# Side chains at the interface of a minibinder and a YfiR family protein

The target is a YfiR family protein from Enterobacteriaceae.

Target sequence: MLFLMVGPATDKSVRSIVSGIVSYTRWPSLSGQPRLCIYATSHYTHALSGNEGHTELPYTPVIVRNDREALDATCDAVYFWSEPPAKQLELISQYQGRALLLISEQNPECVIGSAFCLIIERGQVRFSVNLDALTRSGVRVNPDVLMLARNKQHG

Starting binder sequence: QRFDLADFKYQVERFEDDDIVAELRKRDPNVKLKPGMRVAVVEDSRLRVYEVDENGNLRLIAERPLSAQ

This is the structural model for those sequences.
Amino acid sequence: MLFLMVGPATDKSVRSIVSGIVSYTRWPSLSGQPRLCIYATSHYTHALSGNEGHTELPYTPVIVRNDREALDATCDAVYFWSEPPAKQLELISQYQGRALLLISEQNPECVIGSAFCLIIERGQVRFSVNLDALTRSGVRVNPDVLMLARNKQHG
Amino acid sequence: QRFDLADFKYQVERFEDDDIVAELRKRDPNVKLKPGMRVAVVEDSRLRVYEVDENGNLRLIAERPLSAQ
């Protein structure tokens, strides 16, 4: 069954990939760690929040339950579950003038909205990059992030 | 070495196949290569940066290993 393929190893891989993406990202006006807003409905909310107690994260996780909380949270990055592209664009428009890194779970086309789109298959996590979205995002990303796109194990 | 990922119009992964344009068309069937565009090609954990010249041809302008951190 599909949910049986989403176990502790997949959780670690999602956290590692998202942490890697954030680590290669720079926000022009940010001092300190970026705030990663994570929609509470995501399958990986627990993994991304670092609830194991020993995980140092390159971001401050902020759990949000809806778009209003995301707007109020002053996010530097947002991890979408499966929000449709129109919702993603709406959030981007309300953050105009601020650098915002968007990462989507399971957006196979990755052509609208998010700059990074995770591809989670058979317990492995890869991602694709939307360069046009990245250009508009206001963040700068080191191309070394592409090393992560090669399905690094235990990364 | 001083590239941000957004400096590239296209990014592709390639395996021992020299036909970069064919790989681009798999991702964007309507690809148009205009002079000055930059393409990032990842192969064997290396980043190769190409730039489109005035004749529409890709020229290698930089190459470095990708760094795992």
């Amino acid at each position: 069954m599909l949910f049986l393929m989403v176990g502790p190893a997949t959780d670690k891989s999602v956290r590692s990939i998202v942490s890697g993406i954030v680590s290669y990202t720079r926000w022009p006006s940010l001092s300190g760690q970026p705030r990663l807003c994570i929609y509470a409905t995501s399958h990986y909310t627990h993994a991304l929040s670092g609830n194991e107690g020993h995980t140092e994260l390159p971001y401050t996780p902020v759990i949000v339950r809806n778009d209003r909380e995301a707007l109020d949270a002053t996010c530097d990055a947002v991890y979408f579950w499966s929000e449709p592209p129109a919702k993603q664009l709406e959030l981007i428009s309300q953050y105009q003038g601020r650098a915002l890194l968007l990462i989507s779970e399971q957006n196979p086309e990755c052509v609208i909205g998010s700059a990074f789109c995770l591809i989670i298959e058979r317990g492995q996590v890869r991602f694709s990059v939307n360069l046009d979205a990245l250009t508009r995002s206001g963040v700068r990303v080191n191309p070394d992030v592409l090393m992560l796109a090669r399905n690094k194990q235990h990364g | 070495q001083r590239f941000d990922l957004a400096d590239f119009k296209y990014q592709v992964e390639r395996f021992e196949d020299d036909d970069i344009v064919a790989e681009l068309r798999k991702r964007d069937p309507n690809v148009k290569l205009k002079p000055g565009m930059r393409v990032a090609v990842v192969e064997d954990s290396r980043l190769r940066v190409y730039e489109v010249d005035e004749n529409g041809n890709l020229r290698l302008i930089a190459e470095r290993p990708l760094s795992a951190q």

Every structure and every effect on binding here is a computed prediction, not a measurement.

## The first strand and the N-terminal loop

Binder Gln11, on the first strand, rests against target Leu146. Does Gln11→Ile make a weaker binder?

Not weaker; it is predicted to be far stronger, and becomes the incumbent, the design to beat. Ile11 touches target Leu131 and Leu146, while binder Leu5 and Phe8 gain contact with target Pro143. A branched hydrocarbon probably suits the two leucines better than a polar amide, outweighing a lost salt bridge between binder Lys9 and target Asp132.

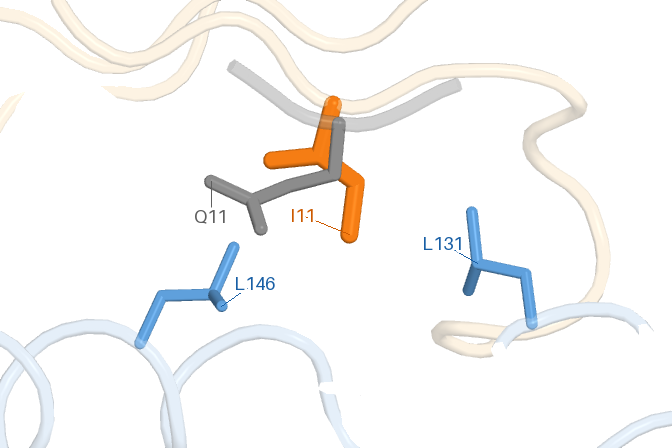
Gln11→Ile, with the old side chain gray, the new one orange, and target Leu131 and Leu146 blue. Each close-up shows one of several predicted models, with close polar atoms joined by dashes; the text goes by what most predictions agree on, which may be fewer bonds.

Binder Asp4 forms a salt bridge with target Arg26 and lies against Arg140. What is the expected outcome of Asp4→Tyr?

Binding is likely comparable, so the incumbent stays. Tyr4 hydrogen-bonds to Arg26 and still meets Arg140, suggesting that this loop position does not require a negative charge.

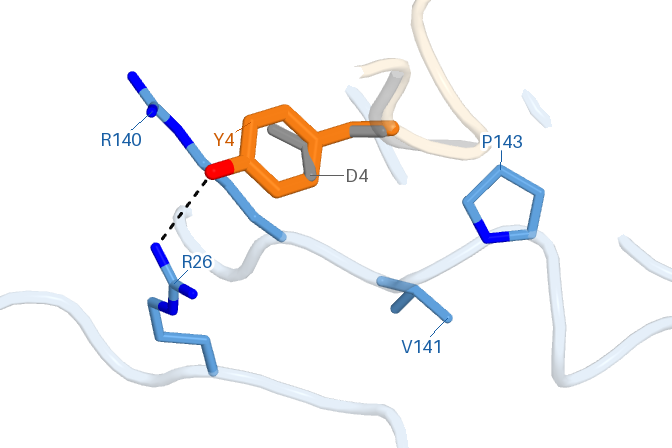
Asp4→Tyr beside target Arg26, Arg140, Val141 and Pro143.

## Loops and strands around target Pro143 and Asp144

Binder Ala6 touches target Leu134, third-strand Leu47 touches target Pro143, and fourth-strand Arg64 pairs with target Asp144. Does Ala6→His + Leu47→Gly + Arg64→Asn weaken the interaction?

Yes, the predicted interaction is far weaker, and the variant is dropped. It has no reliably modelled placement. Crowding at position 6, lost packing at 47 or lost charge at 64 could contribute, but none is isolated.

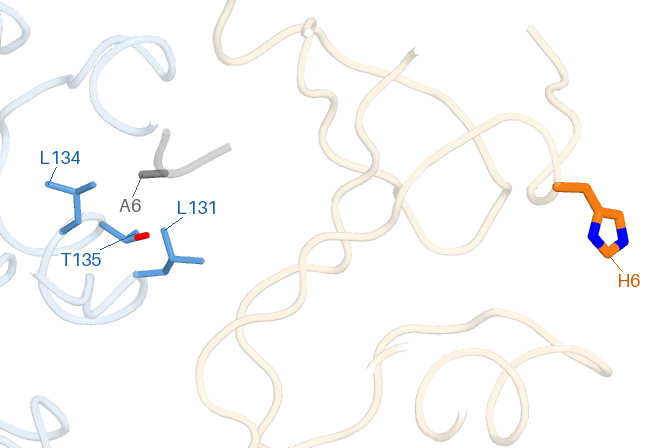
Ala6→His, laid onto the incumbent's pose, near target Leu131, Leu134 and Thr135.

Binder Arg2 sits in a loop near another positive charge, target Arg26. Does Arg2→Asn weaken or strengthen the association?

It is predicted to do neither, and Arg2 stays. Asn2 makes no lasting target contact, so the repulsion it removes is probably minor.

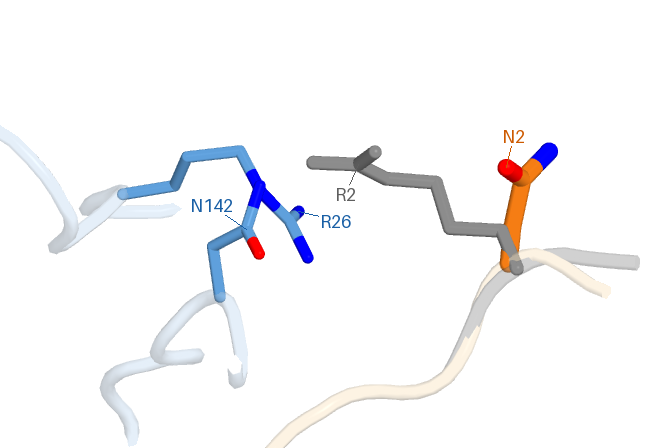
Arg2→Asn with target Arg26 and Asn142.

Binder Phe3 grazes target Pro143, and Asp4 meets target Arg26 and Arg140. Binder Leu5 nestles among target Phe116, Val129, Leu134, Val141, Pro143 and Leu146. Would Phe3→Ile + Asp4→Trp + Leu5→Trp make a weaker binder?

Yes, a far weaker one in the prediction, so the incumbent stands. No dependable binding arrangement emerges. Tryptophan may be too large for the pocket around Leu5, though the other replacements could share the blame.

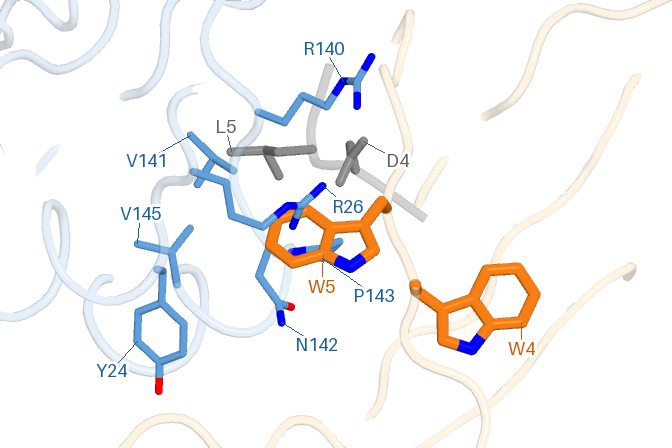
Leu5→Trp + Asp4→Trp, laid onto the incumbent's pose, near target Arg26, Arg140, Val141 and Pro143.

In the binder's loops, Ala6 touches target Leu134, Arg14 has no stable partner, and the Ser67 backbone hydrogen-bonds to target Tyr24 and Asp144. How is Ala6→Ser + Arg14→Asp + Ser67→His expected to compare with the incumbent?

Binding is likely improved, and all three replacements carry forward. Ser6 and His67 keep the earlier contacts, Asp14 forms a salt bridge with target Arg150, and binder Leu66 reaches target Pro143. The charge reversal is a plausible contributor, but this variant cannot assign credit.

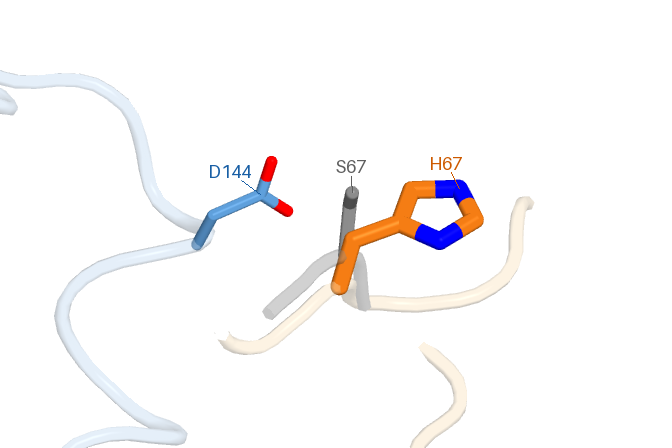
Ser67→His beside target Asp144.

## The C-terminal tail

Binder His67 holds target Tyr24 and Asp144 through its backbone. Does the reversal His67→Ser weaken the interaction?

No, the modelled interaction is essentially unaffected, and His67 stays. Serine makes the same backbone bonds, so the preceding gain probably comes from position 6, position 14 or both.

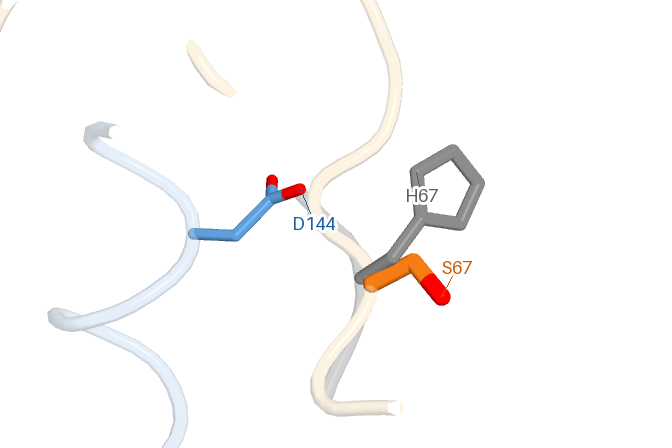
His67→Ser beside target Asp144.

Binder Ala68 only brushes target Tyr24, Met147 and Asn151. Does Ala68→Asn weaken or strengthen the association?

Neither, by prediction, and Ala68 remains. Asn68 settles against Met147, but extra contact so near the chain's end appears to add little.

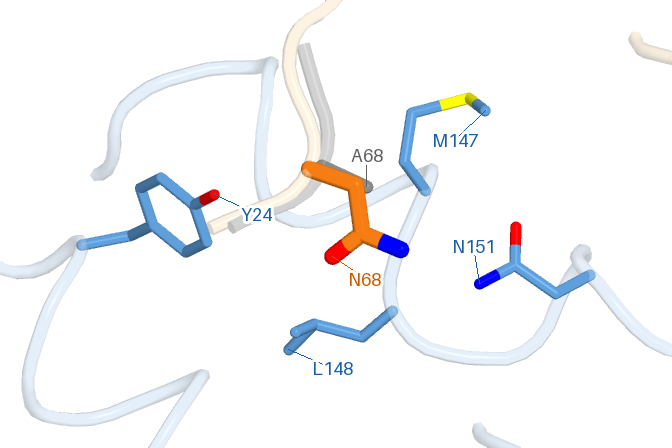
Ala68→Asn with target Tyr24, Met147, Leu148 and Asn151.

## The hydrophobic patch and its polar rim

Binder Ile11 lies against target Leu131 and Leu146. Is the binder weaker with Ile11→Ser?

Yes, it is predicted to be far weaker, so Ile11 stays. Ser11 hardly reaches Leu131, and the binder shifts. Its Leu5 and Leu66 leave target Pro143, and its Asp14 loses target Arg150. A small polar side chain apparently cannot cover the leucine pair.

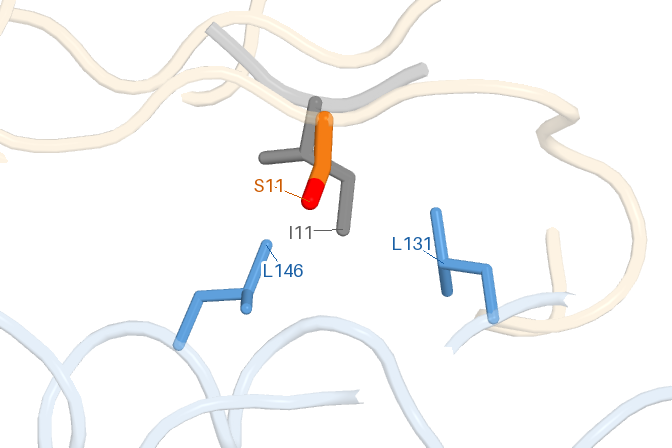
Ile11→Ser with target Leu131 and Leu146.

Binder Ser6 touches target Leu134, first-strand Glu13 pairs with target Arg150, and Ala68 skims target Tyr24, Met147 and Asn151. What is expected of Ser6→Asn + Glu13→Val + Ala68→Gln?

Binding is likely comparable, leaving the incumbent in place. Asn6 hydrogen-bonds to the target backbone at Leu134, Val139 and Val141. Val13 touches Arg150 without a salt bridge, and Gln68 grazes Tyr24. Gains and losses may cancel, or each may be small.

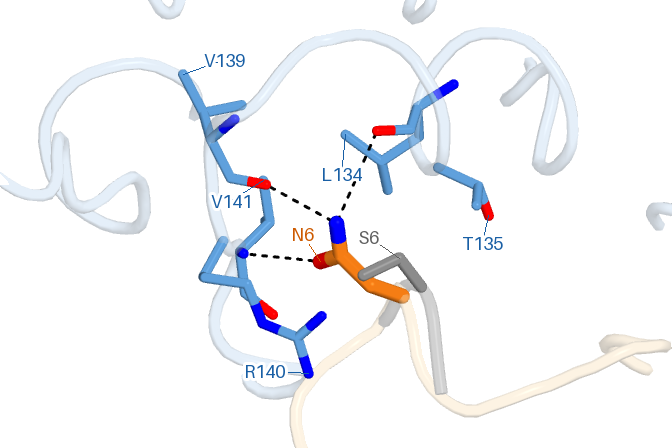
Ser6→Asn among target Leu134, Thr135, Val139, Arg140 and Val141.

Binder Leu5 now contacts target Val129, Leu134, Val141, Pro143 and Leu146, and shares a backbone hydrogen bond with Val141. Does Leu5→Tyr weaken the interaction?

Yes, the computed interaction weakens, and Leu5 is kept. Tyr5 preserves the backbone bond and reaches target Leu131 and Val145, but loses Pro143. Its long, hydroxyl-tipped ring probably fits this nonpolar pocket less well.

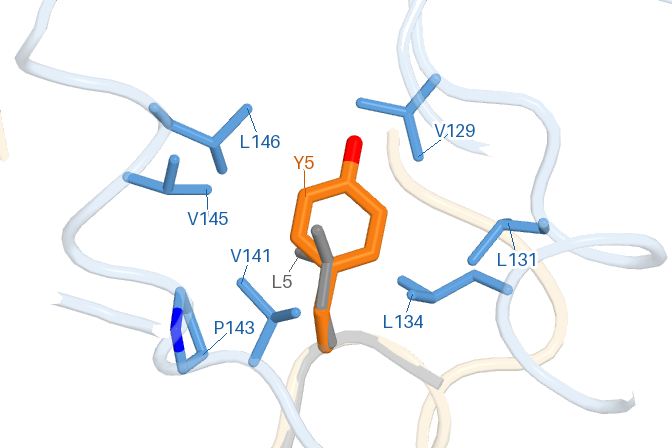
Leu5→Tyr among target Val129, Leu131, Leu134, Val141, Pro143, Val145 and Leu146.

Binder Arg64 hydrogen-bonds to target Asn142 and forms a salt bridge with Asp144. Does Arg64→Lys weaken or strengthen the association?

The prediction shows neither, and Arg64 remains. Lys64 keeps the charge but has no persistent target contact, which suggests that these polar links are dispensable.

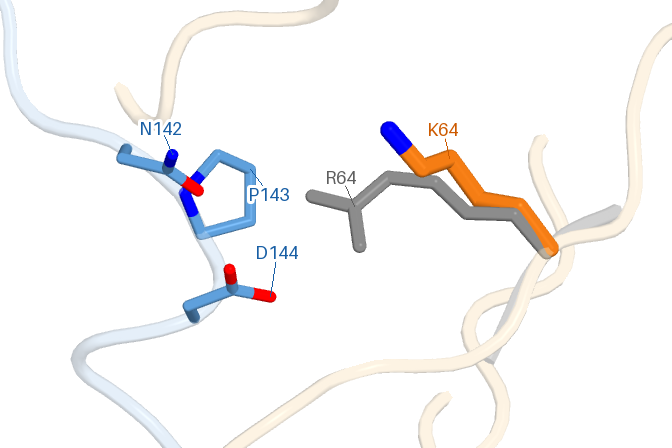
Arg64→Lys near target Asn142, Pro143 and Asp144.

Binder Leu5 occupies the pocket lined by target Val129, Leu134, Val141, Pro143 and Leu146. Might Leu5→Val make a weaker binder?

Not weaker, just equivalent in the prediction, so the incumbent holds. Val5 gives up Val129 and Leu146 but retains Leu134, Val141, Pro143 and the backbone bond. A compact aliphatic shape seems to matter more than filling the whole pocket.

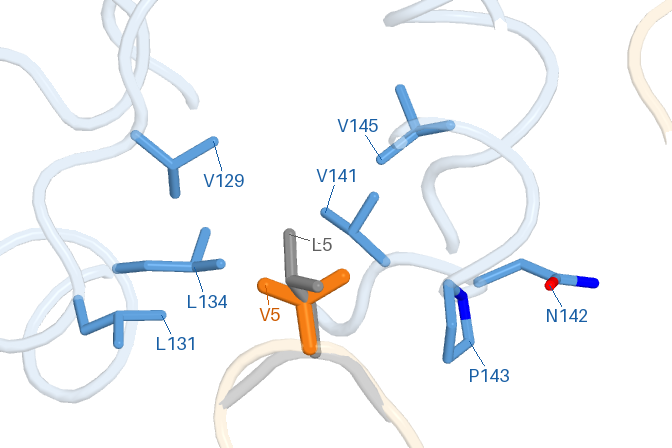
Leu5→Val with target Val129, Leu134, Val141 and Pro143.

Binder Glu13 forms a salt bridge with target Arg150. How should Glu13→Pro fare against the incumbent?

Binding is expected to be comparable, and Glu13 stays. Pro13 only grazes target Ala149, and binder Asp14 also loses its bridge to Arg150. Neither bridge seems essential, a reason for caution in crediting the earlier gain to the Asp14 pairing.

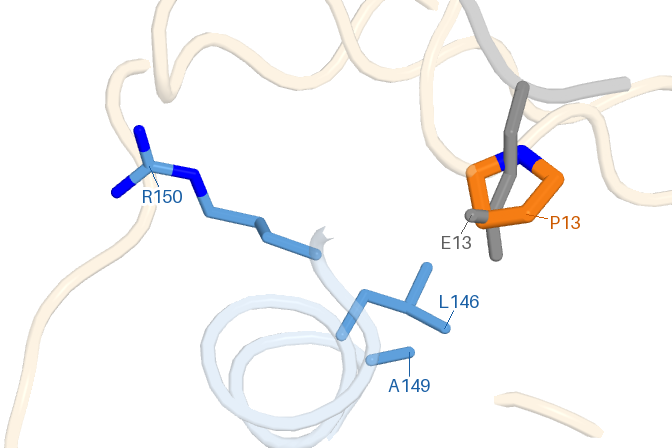
Glu13→Pro near target Leu146, Ala149 and Arg150.

Binder Phe8, in the N-terminal loop, rests on target Pro143. Does Phe8→Trp weaken the interaction?

Yes, the predicted interaction weakens greatly, so Phe8 is retained. Trp8 still touches Pro143. The binder's backbone gains a hydrogen bond from Ser6 to target Thr135 and loses the one from His67 to target Tyr24. The larger ring may disturb how the binder sits, but these contacts do not explain so large a drop.

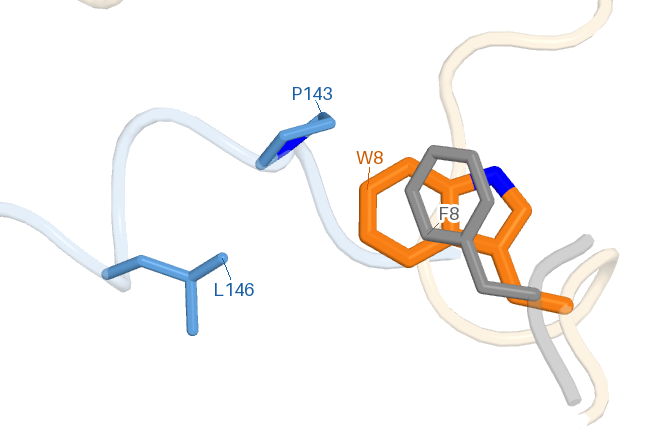
Phe8→Trp beside target Pro143 and Leu146.

Binder Ile11 spans target Leu131 and Leu146. Does Ile11→Trp weaken or strengthen the association?

It weakens the modelled association and is set aside. Trp11 touches both leucines, but binder Leu5 and Leu66 lose target Pro143. Together with glutamine and serine, this suggests that position 11 needs moderate size as well as nonpolar character.

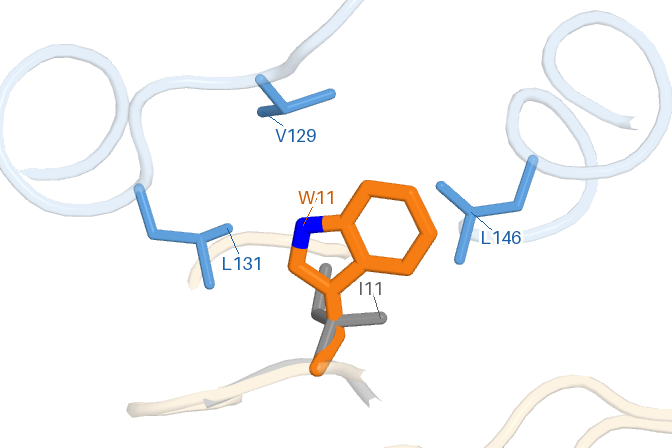
Ile11→Trp with target Val129, Leu131 and Leu146.

## The first strand and the outer loops

Binder Ile11 covers target Leu131 and Leu146, loop residue Ser45 touches target Met147, and the His67 backbone bonds to target Tyr24 and Asp144. Does Ile11→Ser + Ser45→Asp + His67→Ser give a weaker binder?

Yes, it is computed to be far weaker, and the incumbent stays. Its position on the target is uncertain. Ser11 alone is very damaging and Ser67 alone is neutral, so losing isoleucine probably suffices to explain this. The effect of Asp45 is unknown.

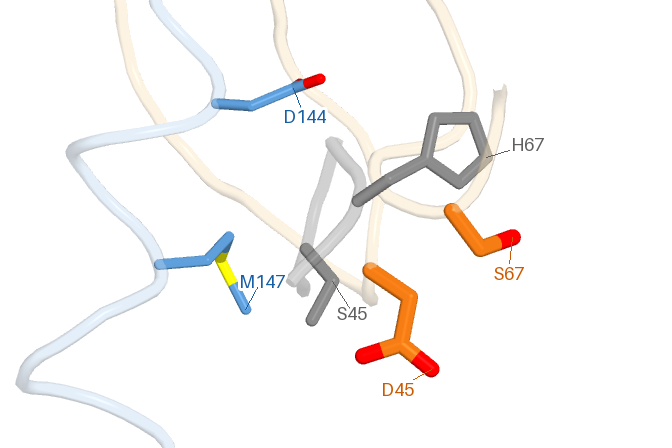
His67→Ser + Ser45→Asp, laid onto the incumbent's pose, near target Asp144 and Met147.

Binder Phe15, in the loop after the first strand, has no lasting contact with the target. What is the expected outcome of Phe15→Pro?

Binding is likely improved, and this variant becomes the incumbent. Pro15 also stays clear of the target, and binder Gln69 stops resting on target Tyr24, so contacts do not explain the gain. Proline restricts the backbone and may steady the loop.

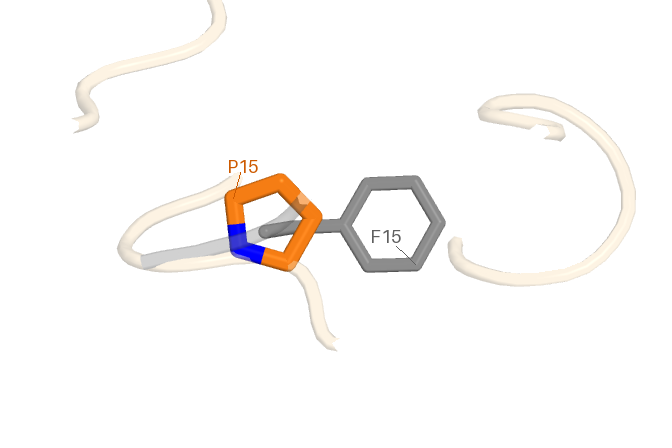
Phe15→Pro, with no target residue close enough to be drawn.

## What this target wants from a binder

The best design carries Ala6→Ser + Gln11→Ile + Arg14→Asp + Phe15→Pro + Ser67→His. It is predicted to bind far better than the start, with a confidently modelled interface.

Final binder sequence: QRFDLSDFKYIVEDPEDDDIVAELRKRDPNVKLKPGMRVAVVEDSRLRVYEVDENGNLRLIAERPLHAQ

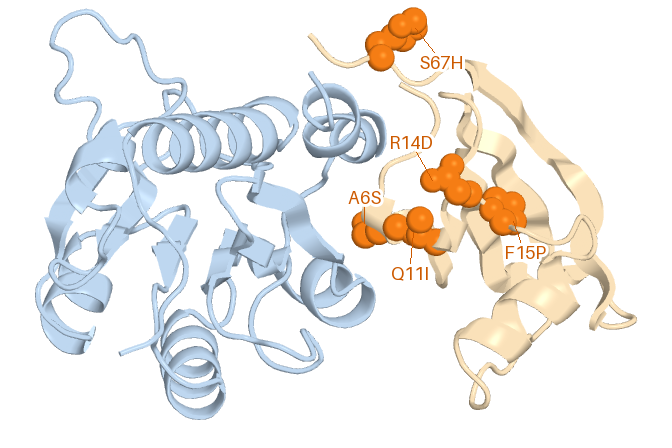
The final complex, with the target pale blue, the binder pale orange, and side chains that differ from the start as orange spheres.

The predictions favor well-sized nonpolar side chains at three binder positions. Position 11 does best with isoleucine against target Leu131 and Leu146. Position 5 takes leucine or valine against target Leu134, Val141 and Pro143, with a backbone bond to Val141. Position 8 prefers phenylalanine to tryptophan on target Pro143.

Around this core, the favored design keeps binder Leu47 and Leu66 on target Pro143, though neither is tested alone. Serine or histidine at binder position 67 supplies backbone bonds to target Tyr24 and Asp144. Binder Pro15 is favored, as are Ser6 and Asp14 taken together, while the salt bridges from positions 4, 13 and 64 appear replaceable.

The predictions argue against serine or glutamine at binder position 11, tryptophan at 8 or 11, and tyrosine at 5. On this hydrophobic surface, fit appears to count for more than bulk.